The target was a winged helix-turn-helix transcriptional regulator from Bifidobacterium, a member of a family of DNA-binding proteins.

Target sequence, possibly one domain of the protein: MRKTVIRRGEPPIISEILSALSDPTRREILESLRERSMSAGEISSMLQMKPSAVSYHLSYLYDSGLICRMRQENRLIYRLNLTAIDELIVYFVNLSKNDGTQSHDFSEKKE

The binder was a nanobody that started as: EVQLVESGGGLVQAGGSLRLSCVASGITISGDMLAWYRQPPGNERDWVATIVDGMTDYADSVKGRFTVSRDNAKNTLYLQMNSLEPEDTATYYCWDLDNEIWGQGTLVTVSS

Here is the predicted structure of the unmutated complex.
């Protein structure tokens, strides 16, 4: 079995995640991977996407850190990187909280 | 042991045809994204065609002349090359993206 080259466990950069999410095709791939992990061939067949498009978008998603890949039974299988998803959630939570939350409550109060 | 082995290359005159084969052993290629690449003399390896199930995609330079196909029962990928031109001269490689395995290549020479 040839060793799979897996990107190191570095935290993804938020700007790269957001760029990867900007494309509706990549979002469709991510939604499919939420249901189960898949090979590139399975993604192409399930989404009826041209092979070159699948290969391009998977590479983009992998480089962004939004997906991981592993070798399972001699096949390269892709899955969501839940750590990257969690970091994105934290990023948006931090944008929405603090005095904004308290100001929300305060500004809804009427005299 | 896992390997892909190309065959069917050779010398052919312009306008001729060749059929390349890529036989896999040690893995089952059914359902995999499979591709043909070629490396012209003194140049980098160029994408030619990709197939997954019944879906195919081709480089503009070969559309209408080349056909990629597979026979899952024989665990084999094919490239039918018609209307060959001298520019098609290259070493042709098969690639299994899902397993990240290259073949060793088969040389195609198209004489003018």
């Amino acid at each position: 079995m040839r060793k799979t080259v897996i990107r190191r466990g570095e935290p993804p950069i938020i700007s790269e995640i957001l760029s990867a999410l900007s494309d509706p095709t990549r979002r469709e791939i991510l939604e499919s991977l939420r249901e189960r992990s898949m090979s590139a061939g399975e993604i192409s067949s399930m989404l009826q996407m041209k092979p070159s498009a699948v290969s391009y978008h998977l590479s983009y998603l992998y480089d962004s850190g939004l997906i991981c890949r592993m070798r399972q039974e001699n096949r390269l299988i892709y899955r969501l990187n839940l750590t990257a998803i969690d970091e994105l959630i934290v990023y948006f939570v931090n944008l929405s909280k603090n005095d904004g939350t308290q100001s929300h409550d305060f500004s809804e109060k009427k005299e | 042991e896992v390997q892909l082995v190309e065959s069917g290359g050779g010398l052919v005159q312009a306008g001729g045809s060749l059929r390349l084969s890529c036989v896999a052993s040690g893995i089952t290629i059914s359902g995999d994204m499979l591709a043909w690449y070629r490396q012209p003399p003194g140049n980098e390896r160029d994408w030619v065609a990709t197939i997954v199930d019944g879906m195919t995609d081709y480089a503009d330079s070969v559309k209408g002349r080349f056909t990629v196909s597979r026979d899952n029962a024989k665990n084999t990928l094919y490239l039918q090359m018609n209307s060959l031109e001298p520019e098609d001269t290259a070493t042709y490689y098969c690639w299994d993206l899902d397993n990240e395995i290259w073949g060793q290549g088969t040389l195609v020479t198209v004489s003018s």

The site on the target comprised two helical stretches, around A40 to S45 and P51 to L58, the loops beside them, and a strand region from R71 to L76. Residues are numbered sequentially along each chain, without an antibody numbering scheme. Nothing was tested at the bench: all structures and effects on binding were predicted by a model. Each mutant was compared with the parent sequence, meaning the best design up to that point.

## Mutant 1: N99D

The starting nanobody had no reliable placement on the target, so N99, in its CDR3 loop, had no assignable partners. With aspartate there, predicted binding was weaker. The substitution added a negative charge with little change in shape, but the placement remained uncertain and no contact explained the result.

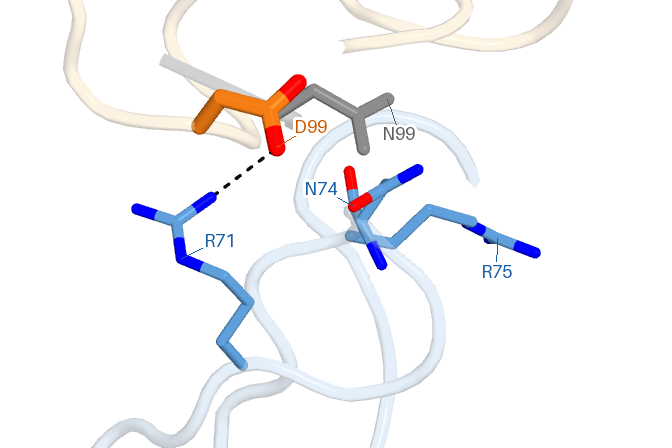
N99D near target R71, N74 and R75, with the old side chain in gray, the new one in orange and target residues in blue. Only one of the repeated predictions is pictured each time, with dashes for its possible hydrogen bonds; the discussion ignores those that don't recur across predictions.

## Mutant 2: I27R/L97S/N99L/E100F

One substitution in CDR1 accompanied three in CDR3, all at positions without established contacts. The modelled interaction got weaker. This mutant also lacked a dependable pose, and the four effects could not be separated.

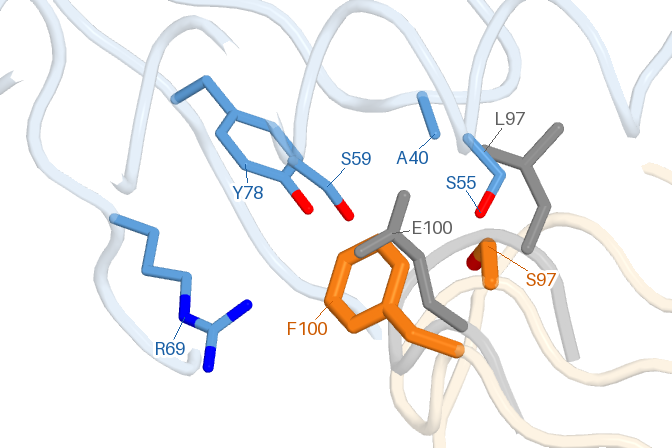
E100F and L97S near target A40, S55, S59, R69 and Y78, with the old binder laid onto the new pose.

## Mutant 3: D32P

Proline replaced D32, a CDR1 residue whose partners were likewise unknown. The mutant was predicted to bind more weakly. Proline restricts the backbone and may have distorted the loop, though there was no trustworthy complex to support that idea.

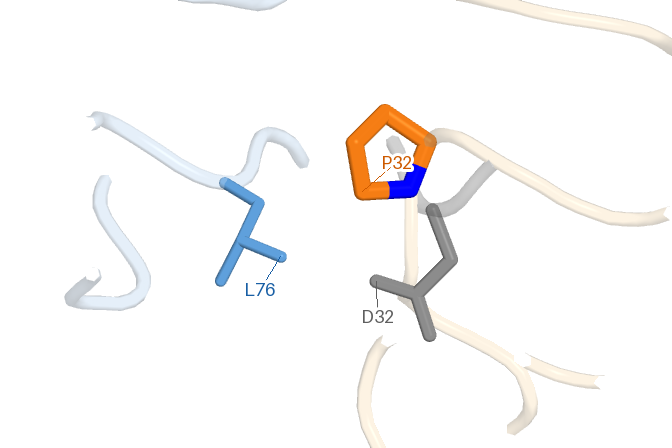
D32P near target L76, with the old binder laid onto the new pose.

## Mutant 4: V52D

In CDR2, the hydrophobic V52, also without defined contacts, became a charged aspartate. Predicted binding was weaker, and the starting design remained the parent sequence. Burying a carboxylate is costly, but the unsettled placement left that explanation speculative.

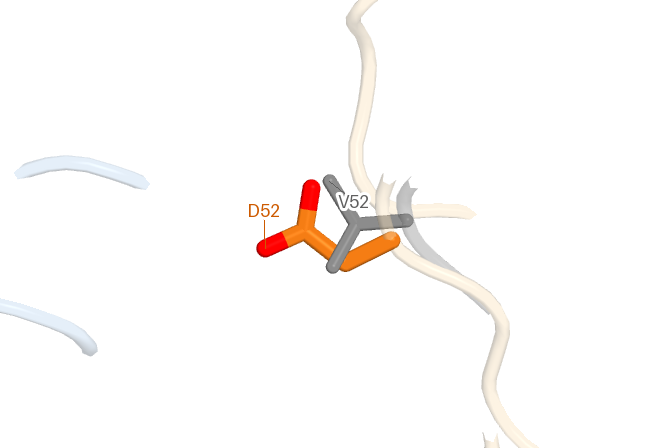
V52D, with no target residue close enough to be drawn.

## Mutant 5: N99Y

Binder N99, still without known partners, was changed to tyrosine. The modelled interaction got stronger, and N99Y was carried forward. The nanobody now had a defined pose, in which Y99 made a backbone hydrogen bond to target R71, lay against N74 and R75, and hydrogen-bonded to R75. An aromatic ring offers a broad face to an arginine side chain, which probably helped anchor CDR3 in a way the smaller asparagine and aspartate could not.

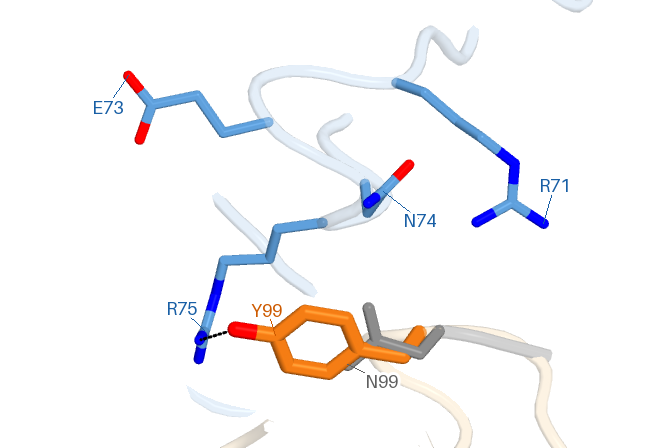
N99Y beside target R71, E73, N74 and R75.

## Mutant 6: M33N/E100D

In CDR1, M33 rested on target A40, P51 and V54, while E100 in CDR3 formed salt bridges with target R69 and R71 and touched L76. Shortening both made predicted binding much weaker. The defined pose was lost, possibly because asparagine could not cover the hydrophobic patch as methionine had, although this pair alone could not show which substitution was responsible.

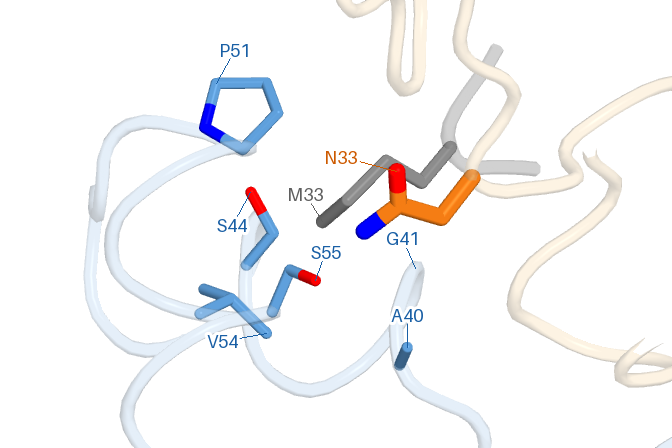
M33N among target A40, G41, S44, P51, V54 and S55.

## Mutant 7: E100D

Here E100D was made alone, removing one methylene from the side chain that reached target R69, R71 and L76. This mutant was predicted to bind more tightly and became the parent sequence. D100 kept the R71 salt bridge and the L76 contact but gave up R69, so the contacts did not explain the gain. The result did point to M33N as the damaging part of mutant 6, at least in that background.

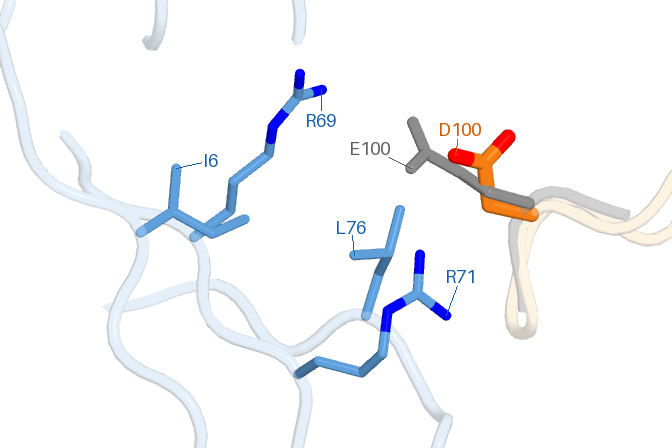
E100D with target I6, R69, R71 and L76.

## Mutant 8: D57T/D100Y

Two binder carboxylates were removed together: D57 in CDR2, which touched and hydrogen-bonded to target S52, and D100, which paired with target R71 and touched L76. The modelled interaction got far weaker, and the nanobody could no longer be placed reliably. Losing the charge opposite R71, or crowding that spot with a ring, was a plausible cause, but D57T may also have contributed.

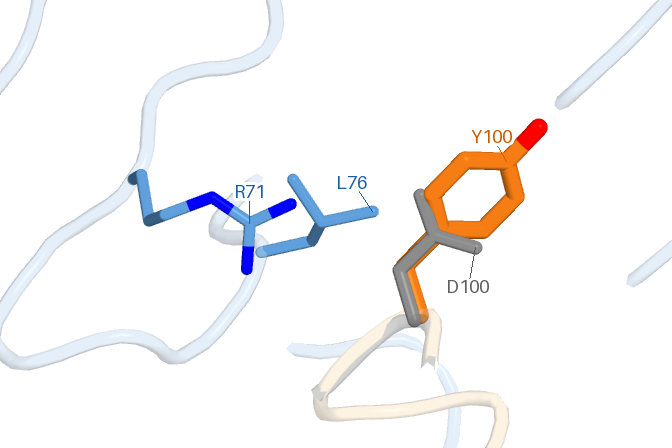
D100Y near target R71 and L76, with the mutant laid onto the earlier design's pose.

## Mutant 9: M55I

M55 in CDR2, which lay across target S44, Q48 and P51, was exchanged for isoleucine. Predicted binding was weaker. I55 still met Q48 and P51 but missed S44, and binder D57 lost its packing against target S52. The long, flexible methionine seemed to follow this surface better than a shorter, branched side chain.

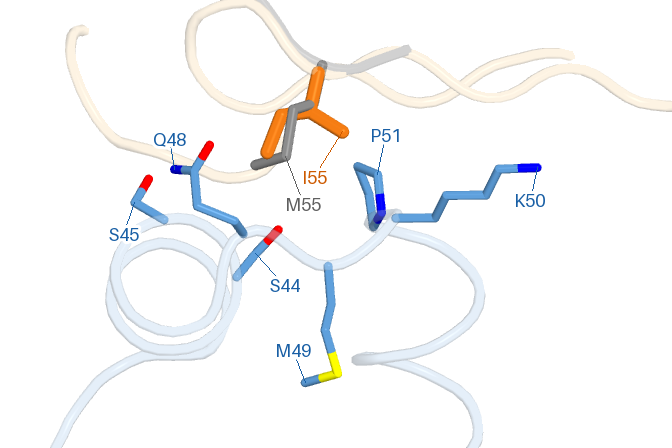
M55I beside target S44, S45, Q48, M49, K50 and P51.

## Mutant 10: M33N/T50Q/V52A/G54D

Three of these binder positions surrounded target P51: M33 also touched A40 and V54, T50 touched only the proline, and V52 also touched G41 and S44. Binder G54 had no steady partner. With all four substitutions, the nanobody was predicted to bind more tightly, and the set was kept.

N33 and Q50 each hydrogen-bonded to the backbone of target P51 while packing against that residue. N33 also retained target A40, and Q50 touched target S52 and hydrogen-bonded to S55. Binder A52 touched only P51, and D54 made no lasting contact. Elsewhere, binder L97 gained target S55 and binder D98 gained A40, while binder M55 lost P51. The new hydrogen bonds and the smaller residue at binder position 52 may have let the surfaces settle differently. That could explain why M33N was acceptable here, though no single substitution could be credited.

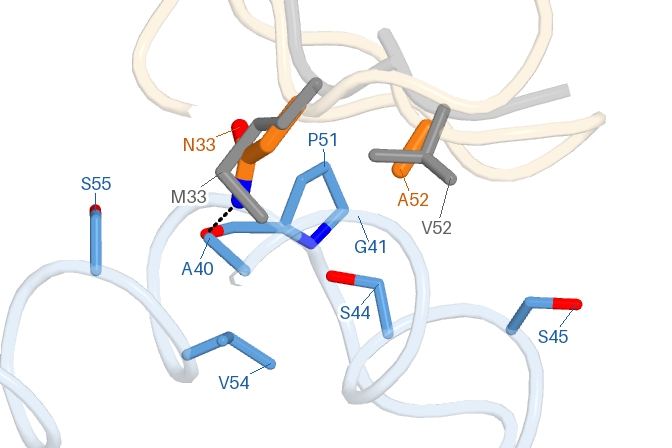
M33N and V52A among target A40, G41, S44, S45, P51, V54 and S55.

## Mutant 11: T28S/A52I

Binder T28 only grazed target R75, whereas A52 sat against target P51. After both were replaced, predicted binding was much weaker and no convincing pose remained. Since T28 was peripheral, the likelier cause was that isoleucine overfilled the space beside the proline, although A52I was not tested alone.

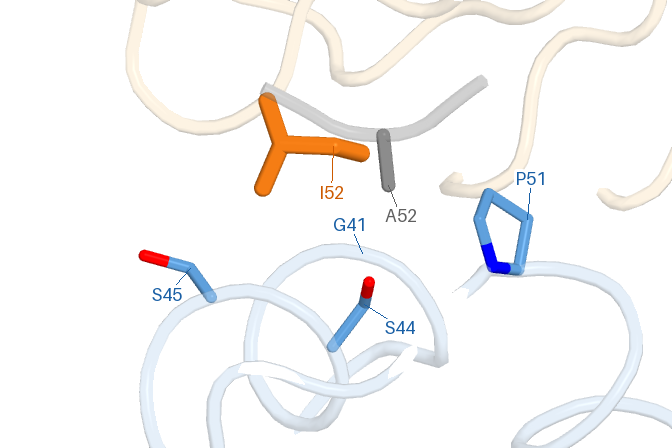
A52I near target G41, S44, S45 and P51.

## Mutant 12: Y99N

This substitution restored the original asparagine in place of Y99, which contacted target R71, N74 and R75. The modelled interaction got weaker. N99 preserved the backbone hydrogen bond to R71 but lost the packing on N74 and R75 and the hydrogen bond to R75. This supported the view that the tyrosine side chain itself was contributing.

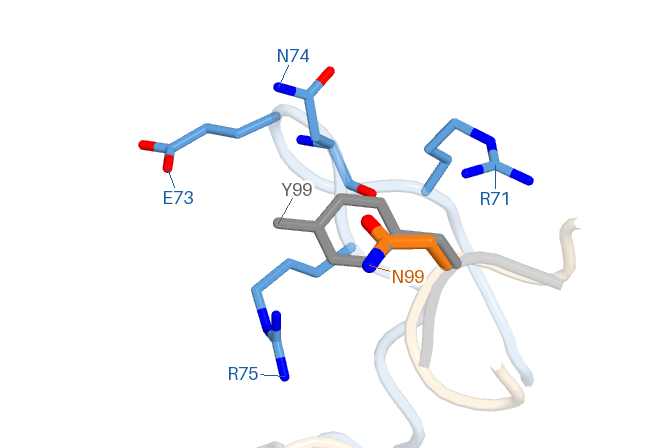
Y99N beside target R71, E73, N74 and R75.

## Mutant 13: D32H/N33T/L97Y/D98N

In the parent sequence, D32 formed a salt bridge with target R75, N33 engaged A40 and P51, and L97 touched S55. Binder D98 was especially well connected: it lay against target S39 and A40, hydrogen-bonded to S39 and the G41 backbone, paired with R75, and shared a backbone-to-backbone hydrogen bond with L76. The mutant was predicted to bind far more weakly, and its placement became uncertain. Removing both acidic partners of R75 was one likely reason, but the bulk of Y97 or the loss of N33 could also have mattered.

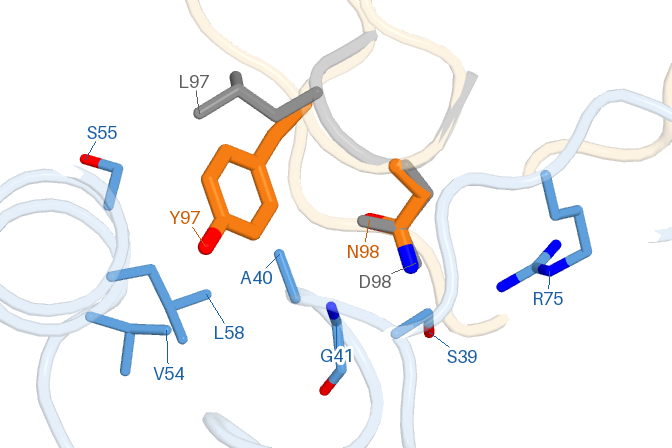
D98N and L97Y near target S39, A40, G41, S55 and R75, with the mutant laid onto the earlier design's pose.

## Mutant 14: N33L/D57N/L97R/D100E

These substitutions spanned the interface, where binder N33 met target A40 and P51, D57 met K50 and S52, L97 met S55, and D100 met R71 and L76. Predicted binding was much weaker, with no dependable pose. The leucine side chain could not supply a hydrogen bond to P51, and D57N and L97R both made the binder more positive against a site bearing lysine and arginines. Either effect might have been responsible.

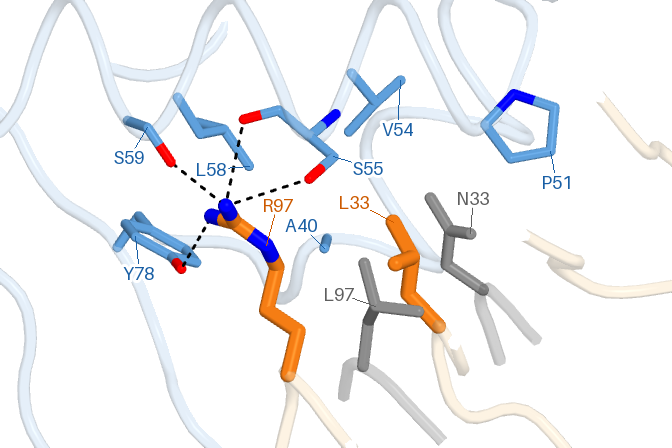
N33L and L97R among target A40, P51, V54, S55, L58, S59 and Y78.

## Mutant 15: D32S/L97E

Serine replaced binder D32, a salt-bridge partner of target R75, and glutamate replaced L97, which leaned on target S55. The modelled interaction got stronger, and both substitutions entered the parent sequence. E97 packed against target A40 and S55 and hydrogen-bonded to S55. S32 only brushed target G41, and binder Y99 lost its hydrogen bond to R75. The glutamate's new contacts may have outweighed these losses, although neither substitution was tested separately.

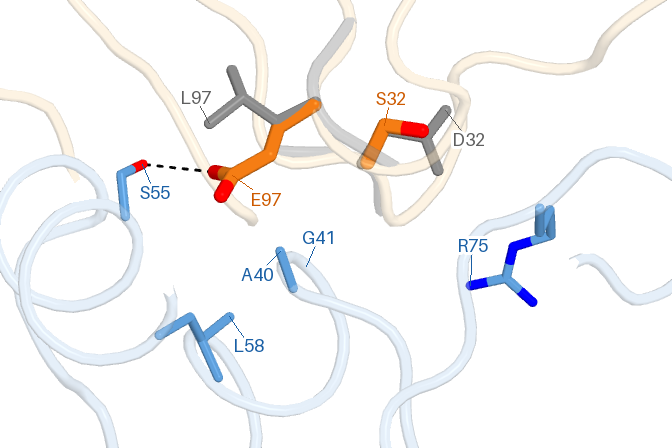
L97E and D32S with target A40, G41, S55, L58 and R75.

## Mutant 16: D53Y

D53 in CDR2, which hydrogen-bonded to target S45, was changed to tyrosine. Predicted binding was essentially unchanged, so the parent sequence kept its aspartate. Y53 rested against S45 instead, suggesting that packing roughly compensated for the lost hydrogen bond.

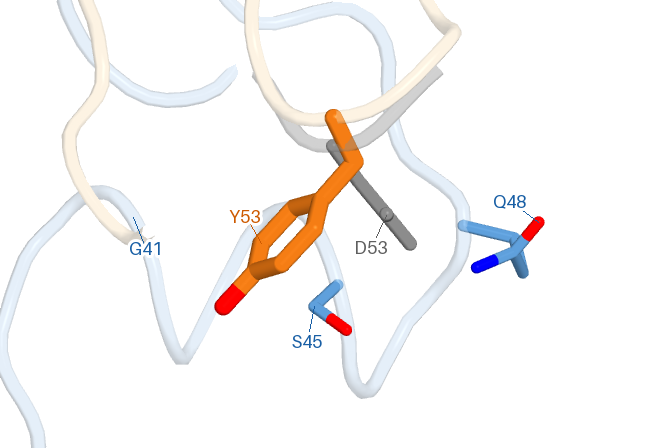
D53Y near target G41, S45 and Q48.

## Mutant 17: G31R

G31 in CDR1, in only glancing contact with target G41 and E42, became arginine. The mutant was predicted to bind much more weakly and had no well-defined pose. Although E42 offered an opposite charge, there may have been no room for so large a side chain, or the loop may have needed the backbone freedom of glycine.

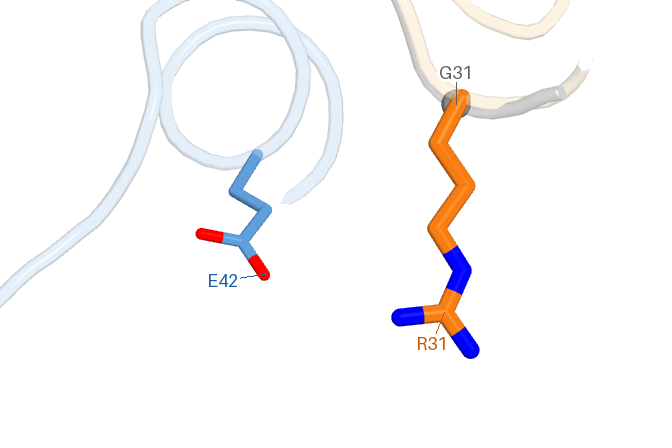
G31R near target E42, with the mutant laid onto the earlier design's pose.

## The final design and what the target wanted

The best design was mutant 15, which carried D32S/M33N/T50Q/V52A/G54D/L97E/N99Y/E100D. Its predicted binding was far stronger than that of the starting nanobody, and its interface was modelled with confidence.

Final sequence: EVQLVESGGGLVQAGGSLRLSCVASGITISGSNLAWYRQPPGNERDWVAQIADDMTDYADSVKGRFTVSRDNAKNTLYLQMNSLEPEDTATYYCWDEDYDIWGQGTLVTVSS

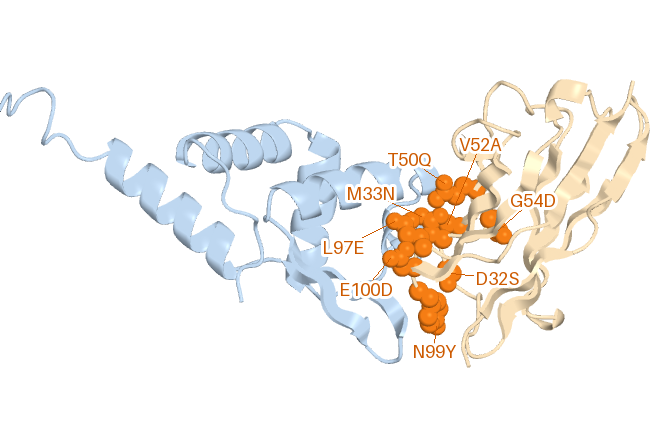
The final complex, with the target in pale blue, the binder in pale orange and side chains that differ from the start as orange spheres.

In CDR3, the predictions favored an aromatic residue among acidic ones. E97 engaged target A40 and S55, D98 linked target S39 to G41 with R75 and L76, and Y99 lay against target N74 and R75. Aspartate was preferred to glutamate at position 100, although in the final model it retained only its contact with target L76.

Around target P51, they favored the hydrogen-bonding amides N33 and Q50 in combination with a small A52. Binder W47 and D57 met target S52, and a flexible M55 covered target S44, Q48 and M49. Binder position 53 accepted either aspartate or tyrosine.

Single substitutions argued against arginine at binder position 31, isoleucine at 55, and asparagine or aspartate at 99, and, in the unplaced starting design, against proline at 32 and aspartate at 52. Less directly, the combined mutants suggested avoiding bulk at 52, tyrosine or arginine at 97, and removal of the negative charges at 57, 98 and 100.